# A minibinder against a ricin B lectin domain

The target was a ricin B lectin domain-containing protein from Cutaneotrichosporon, and the sequence used may represent just one domain of it. The site spanned several strands and neighboring loops, offering a mixture of aromatic side chains, charged groups and exposed backbone.

Target sequence: MLLWTLLTLAAGVAATRVHPGHRRDKCLDVVGTSEASEVHISMLVTFNDCADTSTQKWEVWRGTTFIRLSGTEWCVDVGTHRRGPTPGWNPSNGEGAKLYPCGQIIREAGKTFEFRRNKFSVREKALGDFCLDLRDGNLGPDNRLQMWQCFKHNPNQVFSIS

Starting binder sequence: LTPAERAERFRRLREWAKNQPRSGKILDPDGVRVPYITDPENIKLRVTKPDGSEVVLEPWDEDDDD

Folding the sequences together gives this model.
Amino acid sequence: MLLWTLLTLAAGVAATRVHPGHRRDKCLDVVGTSEASEVHISMLVTFNDCADTSTQKWEVWRGTTFIRLSGTEWCVDVGTHRRGPTPGWNPSNGEGAKLYPCGQIIREAGKTFEFRRNKFSVREKALGDFCLDLRDGNLGPDNRLQMWQCFKHNPNQVFSIS
Amino acid sequence: LTPAERAERFRRLREWAKNQPRSGKILDPDGVRVPYITDPENIKLRVTKPDGSEVVLEPWDEDDDD
């Protein structure tokens, strides 16, 4: 009896949400839809007021992680992907974060993050670490996420998950 | 990294930074957005506070807090 009561109190882990800084009233979301099934390549990400929509539910954890839209193959992607005879990936300050398919060999560089110390970072072997970044610290209606070089104590580069 | 490897990474980072956007705004704890400029020669972020004073933020590396 007492054991089952304790198990009941510990039950239920909610879907994971991503927040700017420690603002629990703002949630990572997709621009242009509230339905995960409507997402397509290159759609942008933003912070909206938290709501019970499928576009605010992410598969993400501490350590090496994608930021994957739950139940889909769409991942947050940063940096610039080159095309043509020499395809590749480059970090770039100010490049907008967008949704790309997870698991592509050439595109994995911009979507495999380390989530540590409340930062999401990607590493470029020759240049170092680059961070998911809230463009201009803007949490207004048209806010966007971007890539920027990581800096200590930069609040635009601080995120939490719940 | 060895010291030589770290110096080479820093040199490449400075070259990379020459052609990158450098300015923006940072959200402070009170919700005020204040301007910053990235210093490409020293790889630092220079923030101008509302009172006109400057704060310098150091690069972050996931391997430590140097």

All structures and changes in binding described here were predicted by computation, and none was measured.

The binder had 66 residues, so all higher residue numbers below belong to the target. Its helix laid Arg9 and Trp16 against target Leu127, and the following loop met Asn93. Its strands ran past target Asp136 and the stretch from Trp148 to Asn156, while an acidic tail carrying Trp60 reached toward Arg123 and Asp129. Each step was compared with the parent sequence, meaning the best design up to that point.

## The helix and the strand faces

The first step, Arg9Asp in the helix, made predicted binding much weaker. Arg9 had rested against target Ala126, Leu127 and Gly128, despite the like charge of Arg123 nearby. Aspartate might have seemed the better electrostatic partner, but the variant could not be placed reliably on the target. The packing of the long side chain may have mattered more than the repulsion.

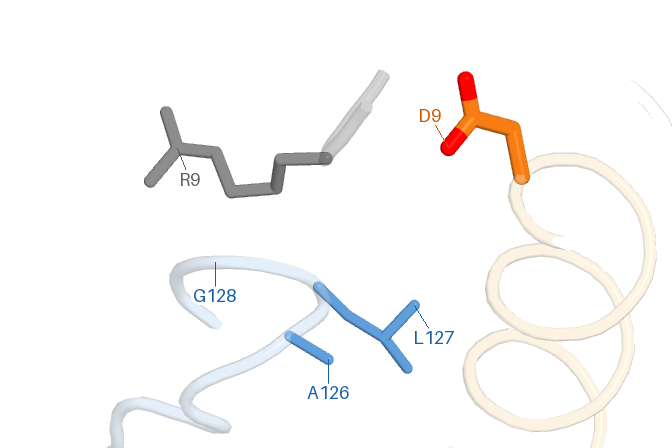
Arg9Asp overlaid on the parent pose, with the old side chain in gray, the new one in orange, and target Ala126, Leu127 and Gly128 in blue. Each close-up shows one of several predicted models, with close polar atoms joined by dashes; the description keeps to bonds found in a majority of the models.

Leu27Phe, Tyr36Phe, Leu45Phe and Glu58Phe together greatly reduced predicted binding. In the parent's strands, Leu27 had hydrogen-bonded through its backbone to target Asn156, Tyr36 had lain against Trp148, and Leu45 against Phe151. In the tail, Glu58 had paired backbones with Lys152. No dependable pose emerged, so the loss could not be traced to any one phenylalanine.

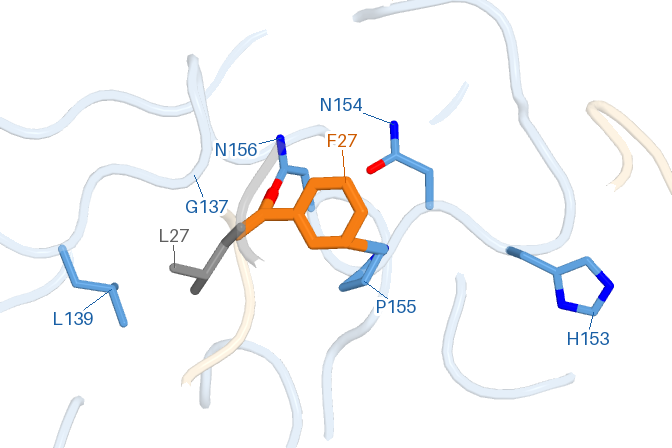
Leu27Phe beside target Gly137, Leu139 and His153 through Asn156.

With Arg22Met, Thr38Trp, Leu45Phe and Glu58Trp, the design was expected to be a far weaker binder. Loop residue Arg22 and strand residue Thr38 had only grazed target Trp148, with Thr38 also near Phe151, the partner of Leu45. The added rings may have crowded this patch, although the placement was too uncertain to show it.

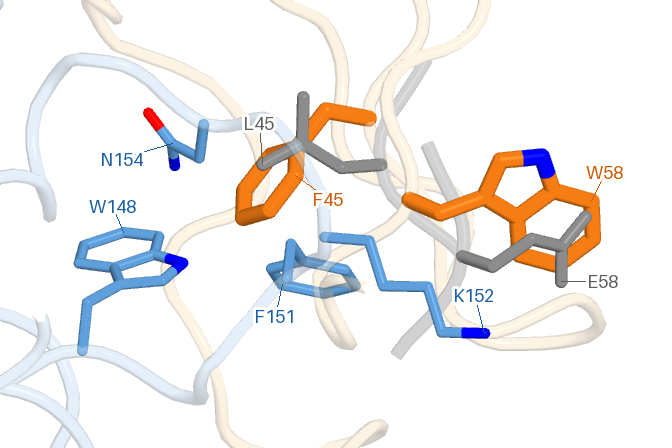
Leu45Phe and Glu58Trp overlaid on the parent pose, near target Trp148, Phe151, Lys152 and Asn154.

Next came Arg12His in the helix with Glu58Asp and Asp66Glu in the tail, and predicted binding was sharply reduced. Arg12 had brushed target Ala126 and Leu127, Glu58 had bonded through its backbone, and Asp66 had lacked a steady partner. Those modest contacts did not explain why the variant found no convincing pose.

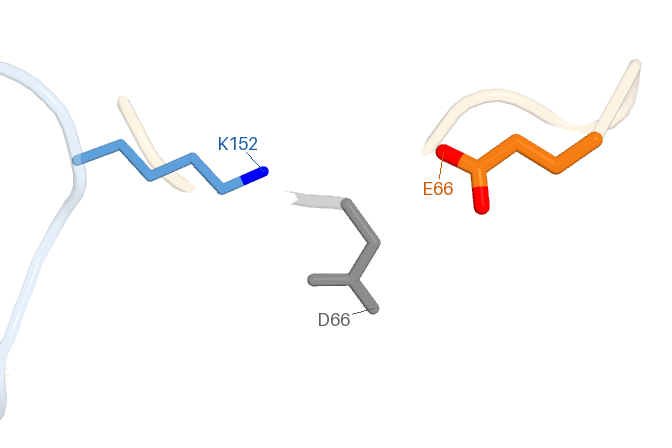
Asp66Glu overlaid on the parent pose, beside target Lys152.

## Around target Trp148 and Gln149

Ile43Val, in the third strand, gave weaker predicted binding. Either side chain only skimmed target Gln149 and Phe151, but the backbone hydrogen bond from binder Pro21 to Asn93 disappeared. Removing a methyl group may therefore have acted indirectly, through the seating of the binder. The starting design remained the parent sequence.

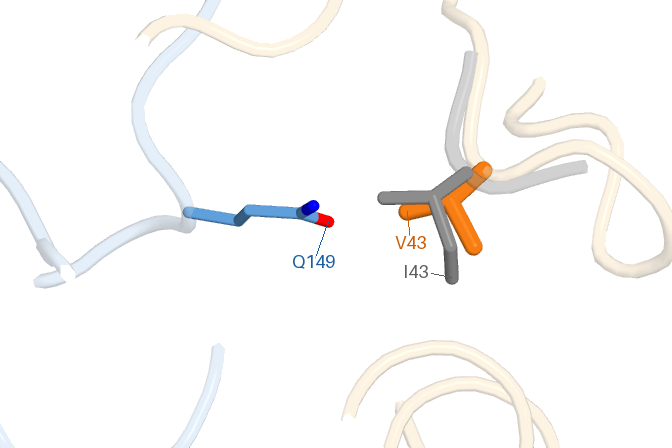
Ile43Val next to target Gln149.

The loop replacement Arg22Leu improved predicted binding and was carried forward. Arginine had made glancing contact with target Trp148, and leucine sat just as lightly against Asn93, Trp148 and Gln149. The clearer gain lay in the helix, where Arg12 now packed against Ala126 and hydrogen-bonded to its backbone. A smaller, uncharged residue perhaps let the binder settle more favorably.

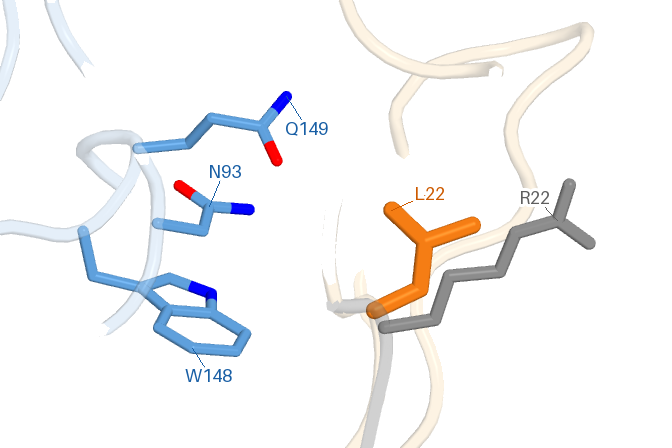
Arg22Leu among target Asn93, Trp148 and Gln149.

On that background, Arg12Asn, Lys25Phe, Tyr36Phe and Lys44Val made predicted binding stronger, and all four entered the parent sequence. Their own contacts hardly changed: Asn12 held target Ala126, Phe25 kept the backbone bonds to Asp136 and Asn156, Phe36 lay against Trp148, and Val44 stayed at the edge of Phe151. Elsewhere, binder Leu13, Ile26 and Leu57 gained packing against Leu127, Asn156 and Phe151, respectively, while Arg9 and Trp16 lost some. No single replacement could be credited.

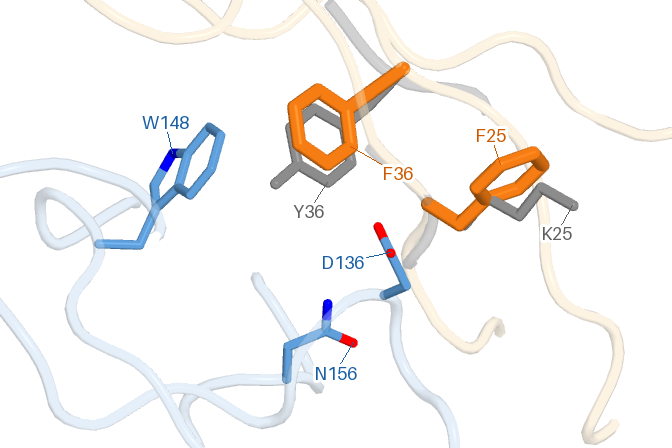
Lys25Phe and Tyr36Phe with target Asp136, Trp148 and Asn156.

## The tail and the adjoining strands

After Arg9Gln, Phe25Ile, Glu58Tyr and Trp60Tyr, predicted binding was much weaker. The backbone bonds at positions 25, 58 and 60 survived. Tyr60 gained a hydrogen bond to target Arg117 but gave up the tryptophan's packing against Asp129, Gln9 lost Gly128, and binder Leu27 lost its bond to Asn156. These losses plausibly outweighed both the new bond and the return of the one from Pro21 to Asn93.

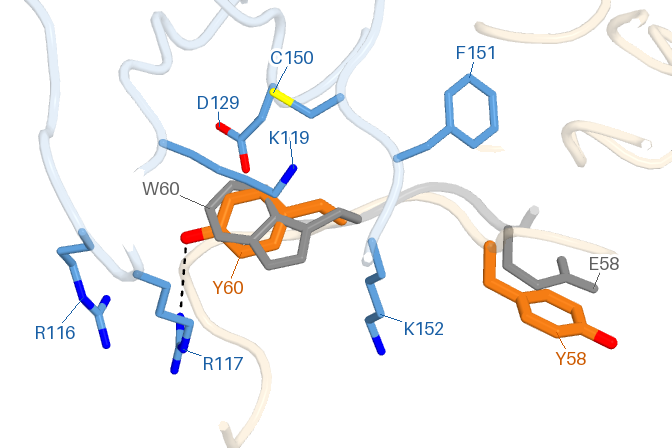
Trp60Tyr and Glu58Tyr with target residues including Arg117, Asp129, Phe151 and Lys152.

Ser23Thr, Thr38Gln and Glu62Ile produced what was expected to be a stronger binder, which became the parent sequence. Thr23, like serine, scarcely reached target Trp148. The longer Gln38 hydrogen-bonded to Asn93, Trp148 and Gln149 and leaned on Phe151. Ile62 kept the backbone bond to Asp129, removed a negative charge beside it, and packed against Glu114, Arg116 and Asp129. Binder Pro21 also regained its bond to Asn93. Both the polar network and the relief of repulsion were reasonable explanations, but this step did not separate them.

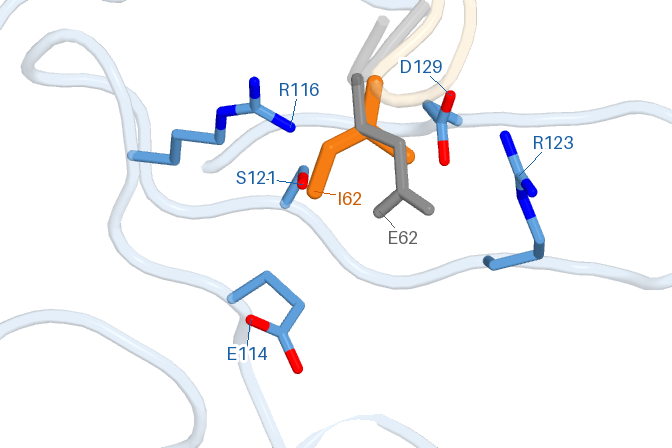
Glu62Ile amid target Glu114, Arg116, Ser121, Arg123 and Asp129.

Arg33Ser, Ile43Val, Glu58Asp and Asp63Asn left predicted binding essentially unchanged and were not kept. Arg33 was by now marginal to the interface, and serine made no lasting contact. Asp58 preserved the backbone pairing with target Lys152, while Asn63 gave up a salt bridge to Arg123. Val43, unfavorable alone earlier, was either tolerated in this background or offset by its companions.

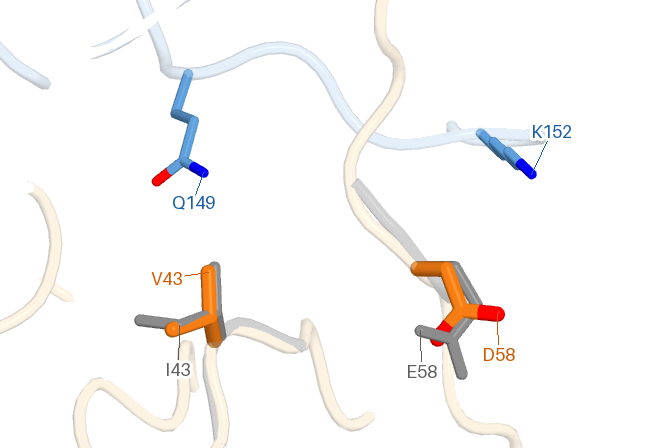
Glu58Asp and Ile43Val with target Gln149 and Lys152.

## The target loops at Asn93 and Asp136

The combination of Gln20Lys, Pro21Arg and Arg33Asp reduced predicted binding severely. In the loop after the helix, Gln20 and Pro21 had both hydrogen-bonded to target Asn93, and the proline had also packed against Trp148. The variant had no trustworthy pose. Since position 33 had just tolerated a replacement, suspicion fell on the loop, where a rigid turn may have been lost.

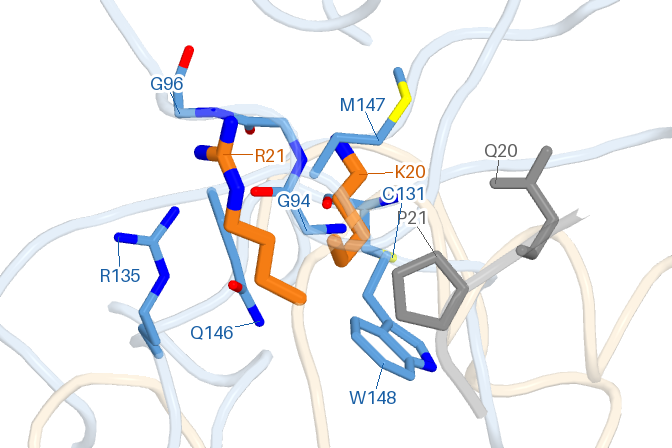
Gln20Lys and Pro21Arg overlaid on the parent pose, near target residues including Glu95, Arg135 and Trp148.

Trp16Thr alone made predicted binding far weaker. From the helix, the indole had spanned target Pro91, Asn93, Leu127 and Phe130 and donated a hydrogen bond to the Pro91 backbone. Threonine reached only Leu127, and binder Pro21 lost its bond to Asn93. A small side chain apparently could not bridge these parts of the site.

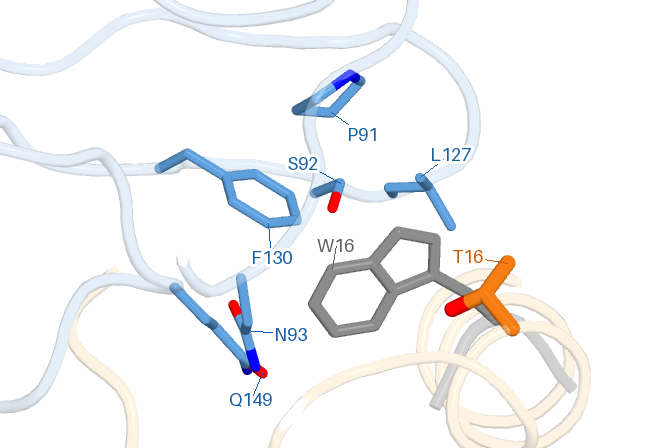
Trp16Thr facing target Pro91, Ser92, Asn93, Leu127, Phe130 and Gln149.

A design bearing Leu13Val, Phe25Glu and Glu58His was expected to be a much weaker binder. Each position kept its contacts, but the binder shifted, separating Trp16 from target Pro91 and breaking the bond from Pro21 to Asn93. Placing Glu25 against the acidic Asp136 could have contributed, as could shortening residue 13 against Leu127.

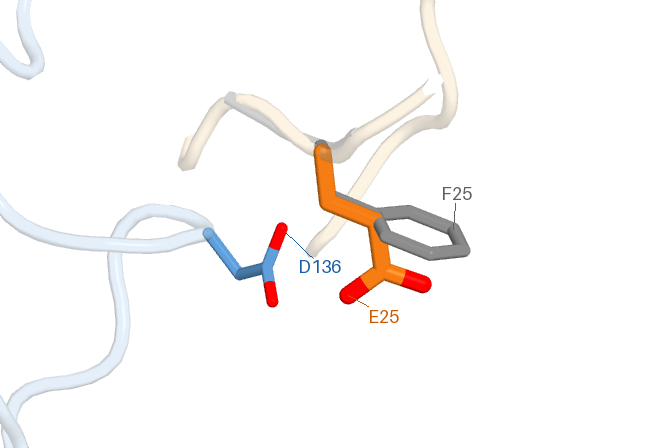
Phe25Glu alongside target Asp136.

With Trp16Tyr, Ile26Leu, Leu27Thr and Arg33Pro, predicted binding was reduced. Tyrosine retained much of the tryptophan's packing and hydrogen-bonded to the backbones of target Pro91 and Asn93, while Thr27 added bonds to Asp136 and Asn156. However, packing between residue 16 and Asn93 was lost, as was that between residue 26 and Asn156, along with the Pro21 bond. Pro33 made no steady contact and may have strained its strand.

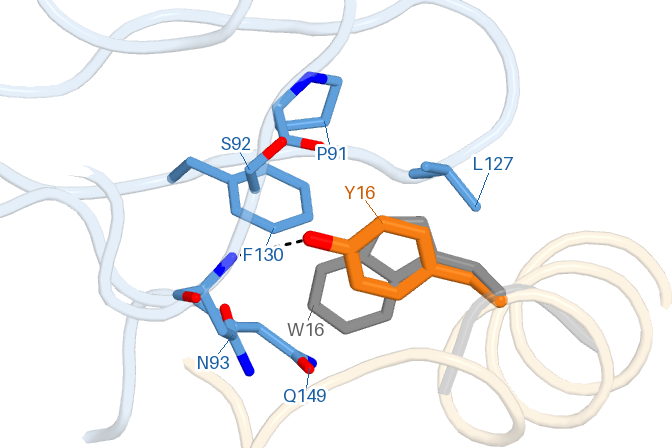
Trp16Tyr with target residues including Pro91, Asn93, Leu127 and Phe130.

## The surface around target Phe151 and its margins

Ile43Trp led to weaker predicted binding. The indole packed against target Gln149, which isoleucine had only skimmed, but binder Trp16 lost its packing against Pro91. Extra bulk in this strand seemed to gain a local contact at the expense of the helix.

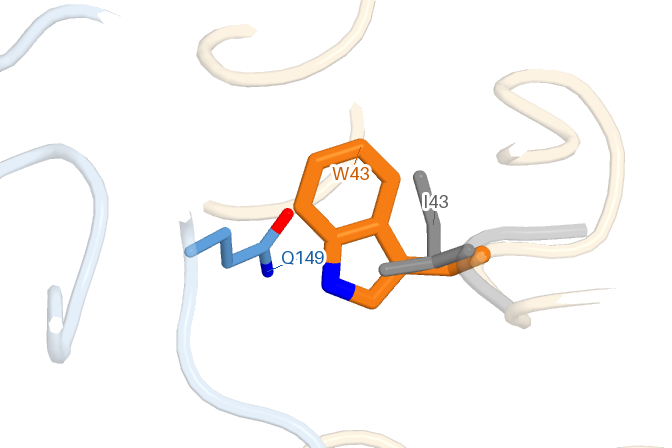
Ile43Trp beside target Gln149.

Following Gln38Tyr in the second strand, predicted binding was about the same, and glutamine stayed. Tyrosine kept the hydrogen bond to target Gln149 and the packing against Phe151, but not the bonds to Asn93 and Trp148. Those were perhaps dispensable, or compensated by new packing of binder Leu57 against Phe151.

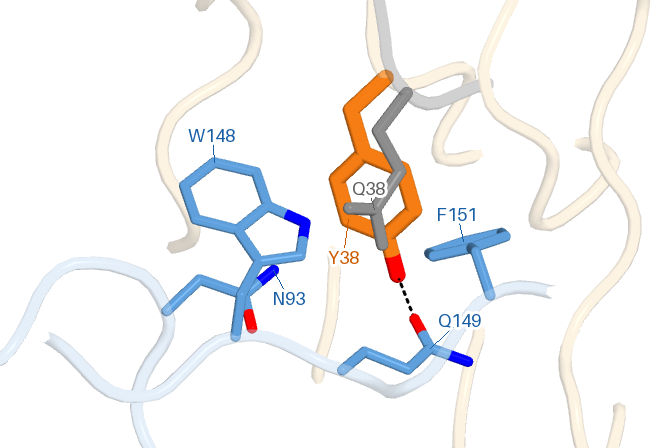
Gln38Tyr among target Asn93, Trp148, Gln149 and Phe151.

Trp16Phe, Gln20Asn and Asp66Glu greatly reduced predicted binding. Phenylalanine covered the tryptophan's partners but had no donor for the backbone of target Pro91. Asn20 bonded to Asn93 through its own backbone and no longer packed there, and Glu66 lost the salt bridge that Asp66 made with Lys152 in this parent. Any of these changes could have contributed.

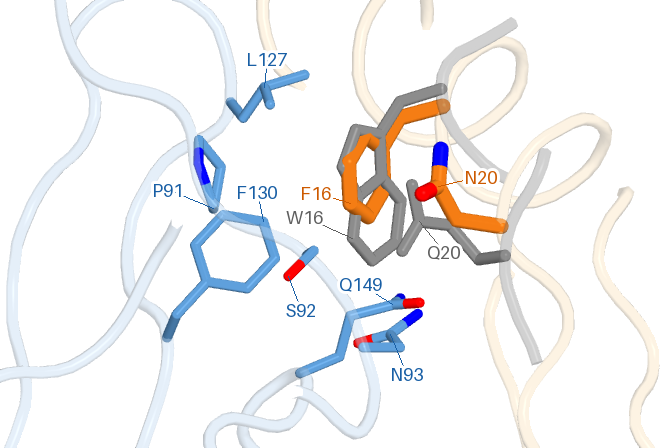
Trp16Phe and Gln20Asn with target residues including Pro91, Asn93, Leu127 and Phe130.

Val44Trp, Trp60Lys, Asp61Tyr and Asp66Glu gave a design expected to be a far weaker binder. Trp44 remained peripheral. Lys60 formed a salt bridge with target Asp129, but approached the positive Arg116 and lost the packing against Lys119, Phe151 and Lys152. The salt bridges from position 61 to Arg123 and from 66 to Lys152 also vanished, suggesting a broadly loosened tail.

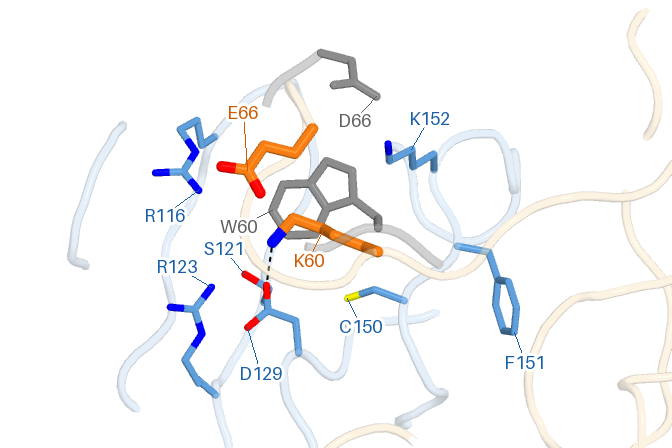
Trp60Lys and Asp66Glu with target residues including Arg116, Asp129, Phe151 and Lys152.

Arg33Glu, a charge reversal in the second strand, left predicted binding effectively unchanged and was not adopted. Arginine had only brushed target Asp136, Gly137 and Asn138, and glutamate had no persistent partner, consistent with a position that contributed little.

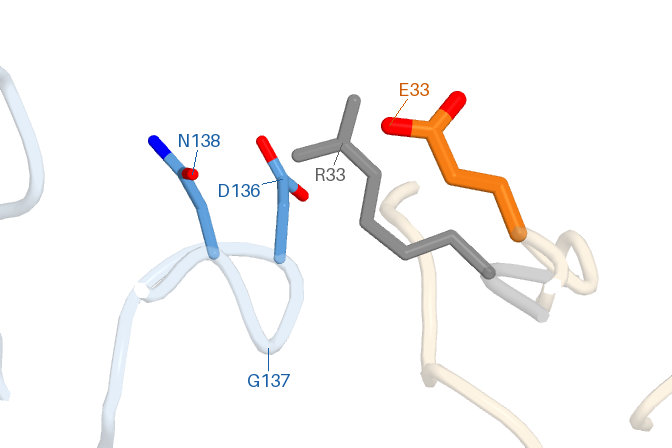
Arg33Glu near target Asp136, Gly137 and Asn138.

## The interface as a whole

The best design came from the ninth step and carried Arg12Asn, Arg22Leu, Ser23Thr, Lys25Phe, Tyr36Phe, Thr38Gln, Lys44Val and Glu62Ile. Its predicted binding was much stronger than that of the starting design, and its interface was modelled with confidence.

Final binder sequence: LTPAERAERFRNLREWAKNQPLTGFILDPDGVRVPFIQDPENIVLRVTKPDGSEVVLEPWDIDDDD

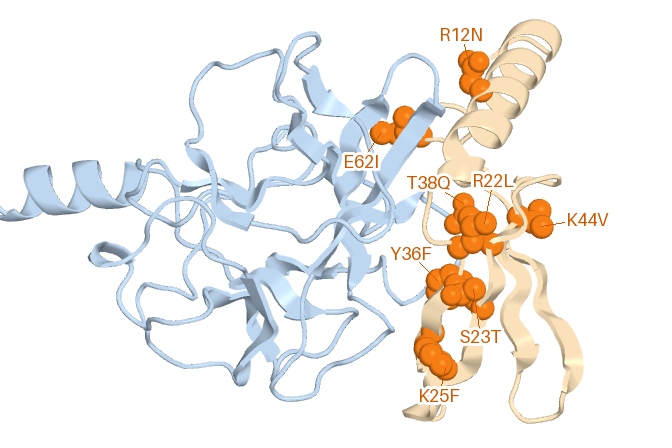
The final complex, with the target in pale blue, the binder in pale orange, and side chains that differ from the start as orange spheres.

The predictions most clearly favored tryptophan at binder position 16, where it combined broad packing with a hydrogen bond to target Pro91. They also preferred arginine to aspartate at 9. Evidence from grouped replacements supported keeping Gln20 and Pro21 against target Asn93, and Trp60 against Lys119, Asp129 and Phe151.

Around target Trp148, Gln149 and Phe151, the favored design placed leucine at 22, an aromatic ring at 36 and isoleucine at 43. Position 38 suited a side chain able both to pack and to hydrogen-bond, either glutamine or tyrosine. In the tail, hydrophobic Ile62 lay beside target Glu114 and Asp129, with aspartates facing Arg117, Arg123 and Lys152. Positions 25 and 58 hydrogen-bonded through their backbones, and 33 tolerated quite different side chains.

The predictions argued against shrinking either interface tryptophan, introducing several large rings at once along the strands and tail, and, less certainly, placing an acid at 25 against target Asp136. New local contacts generally did not improve predicted binding when the hold on the target's Pro91 to Asn93 loop was disturbed.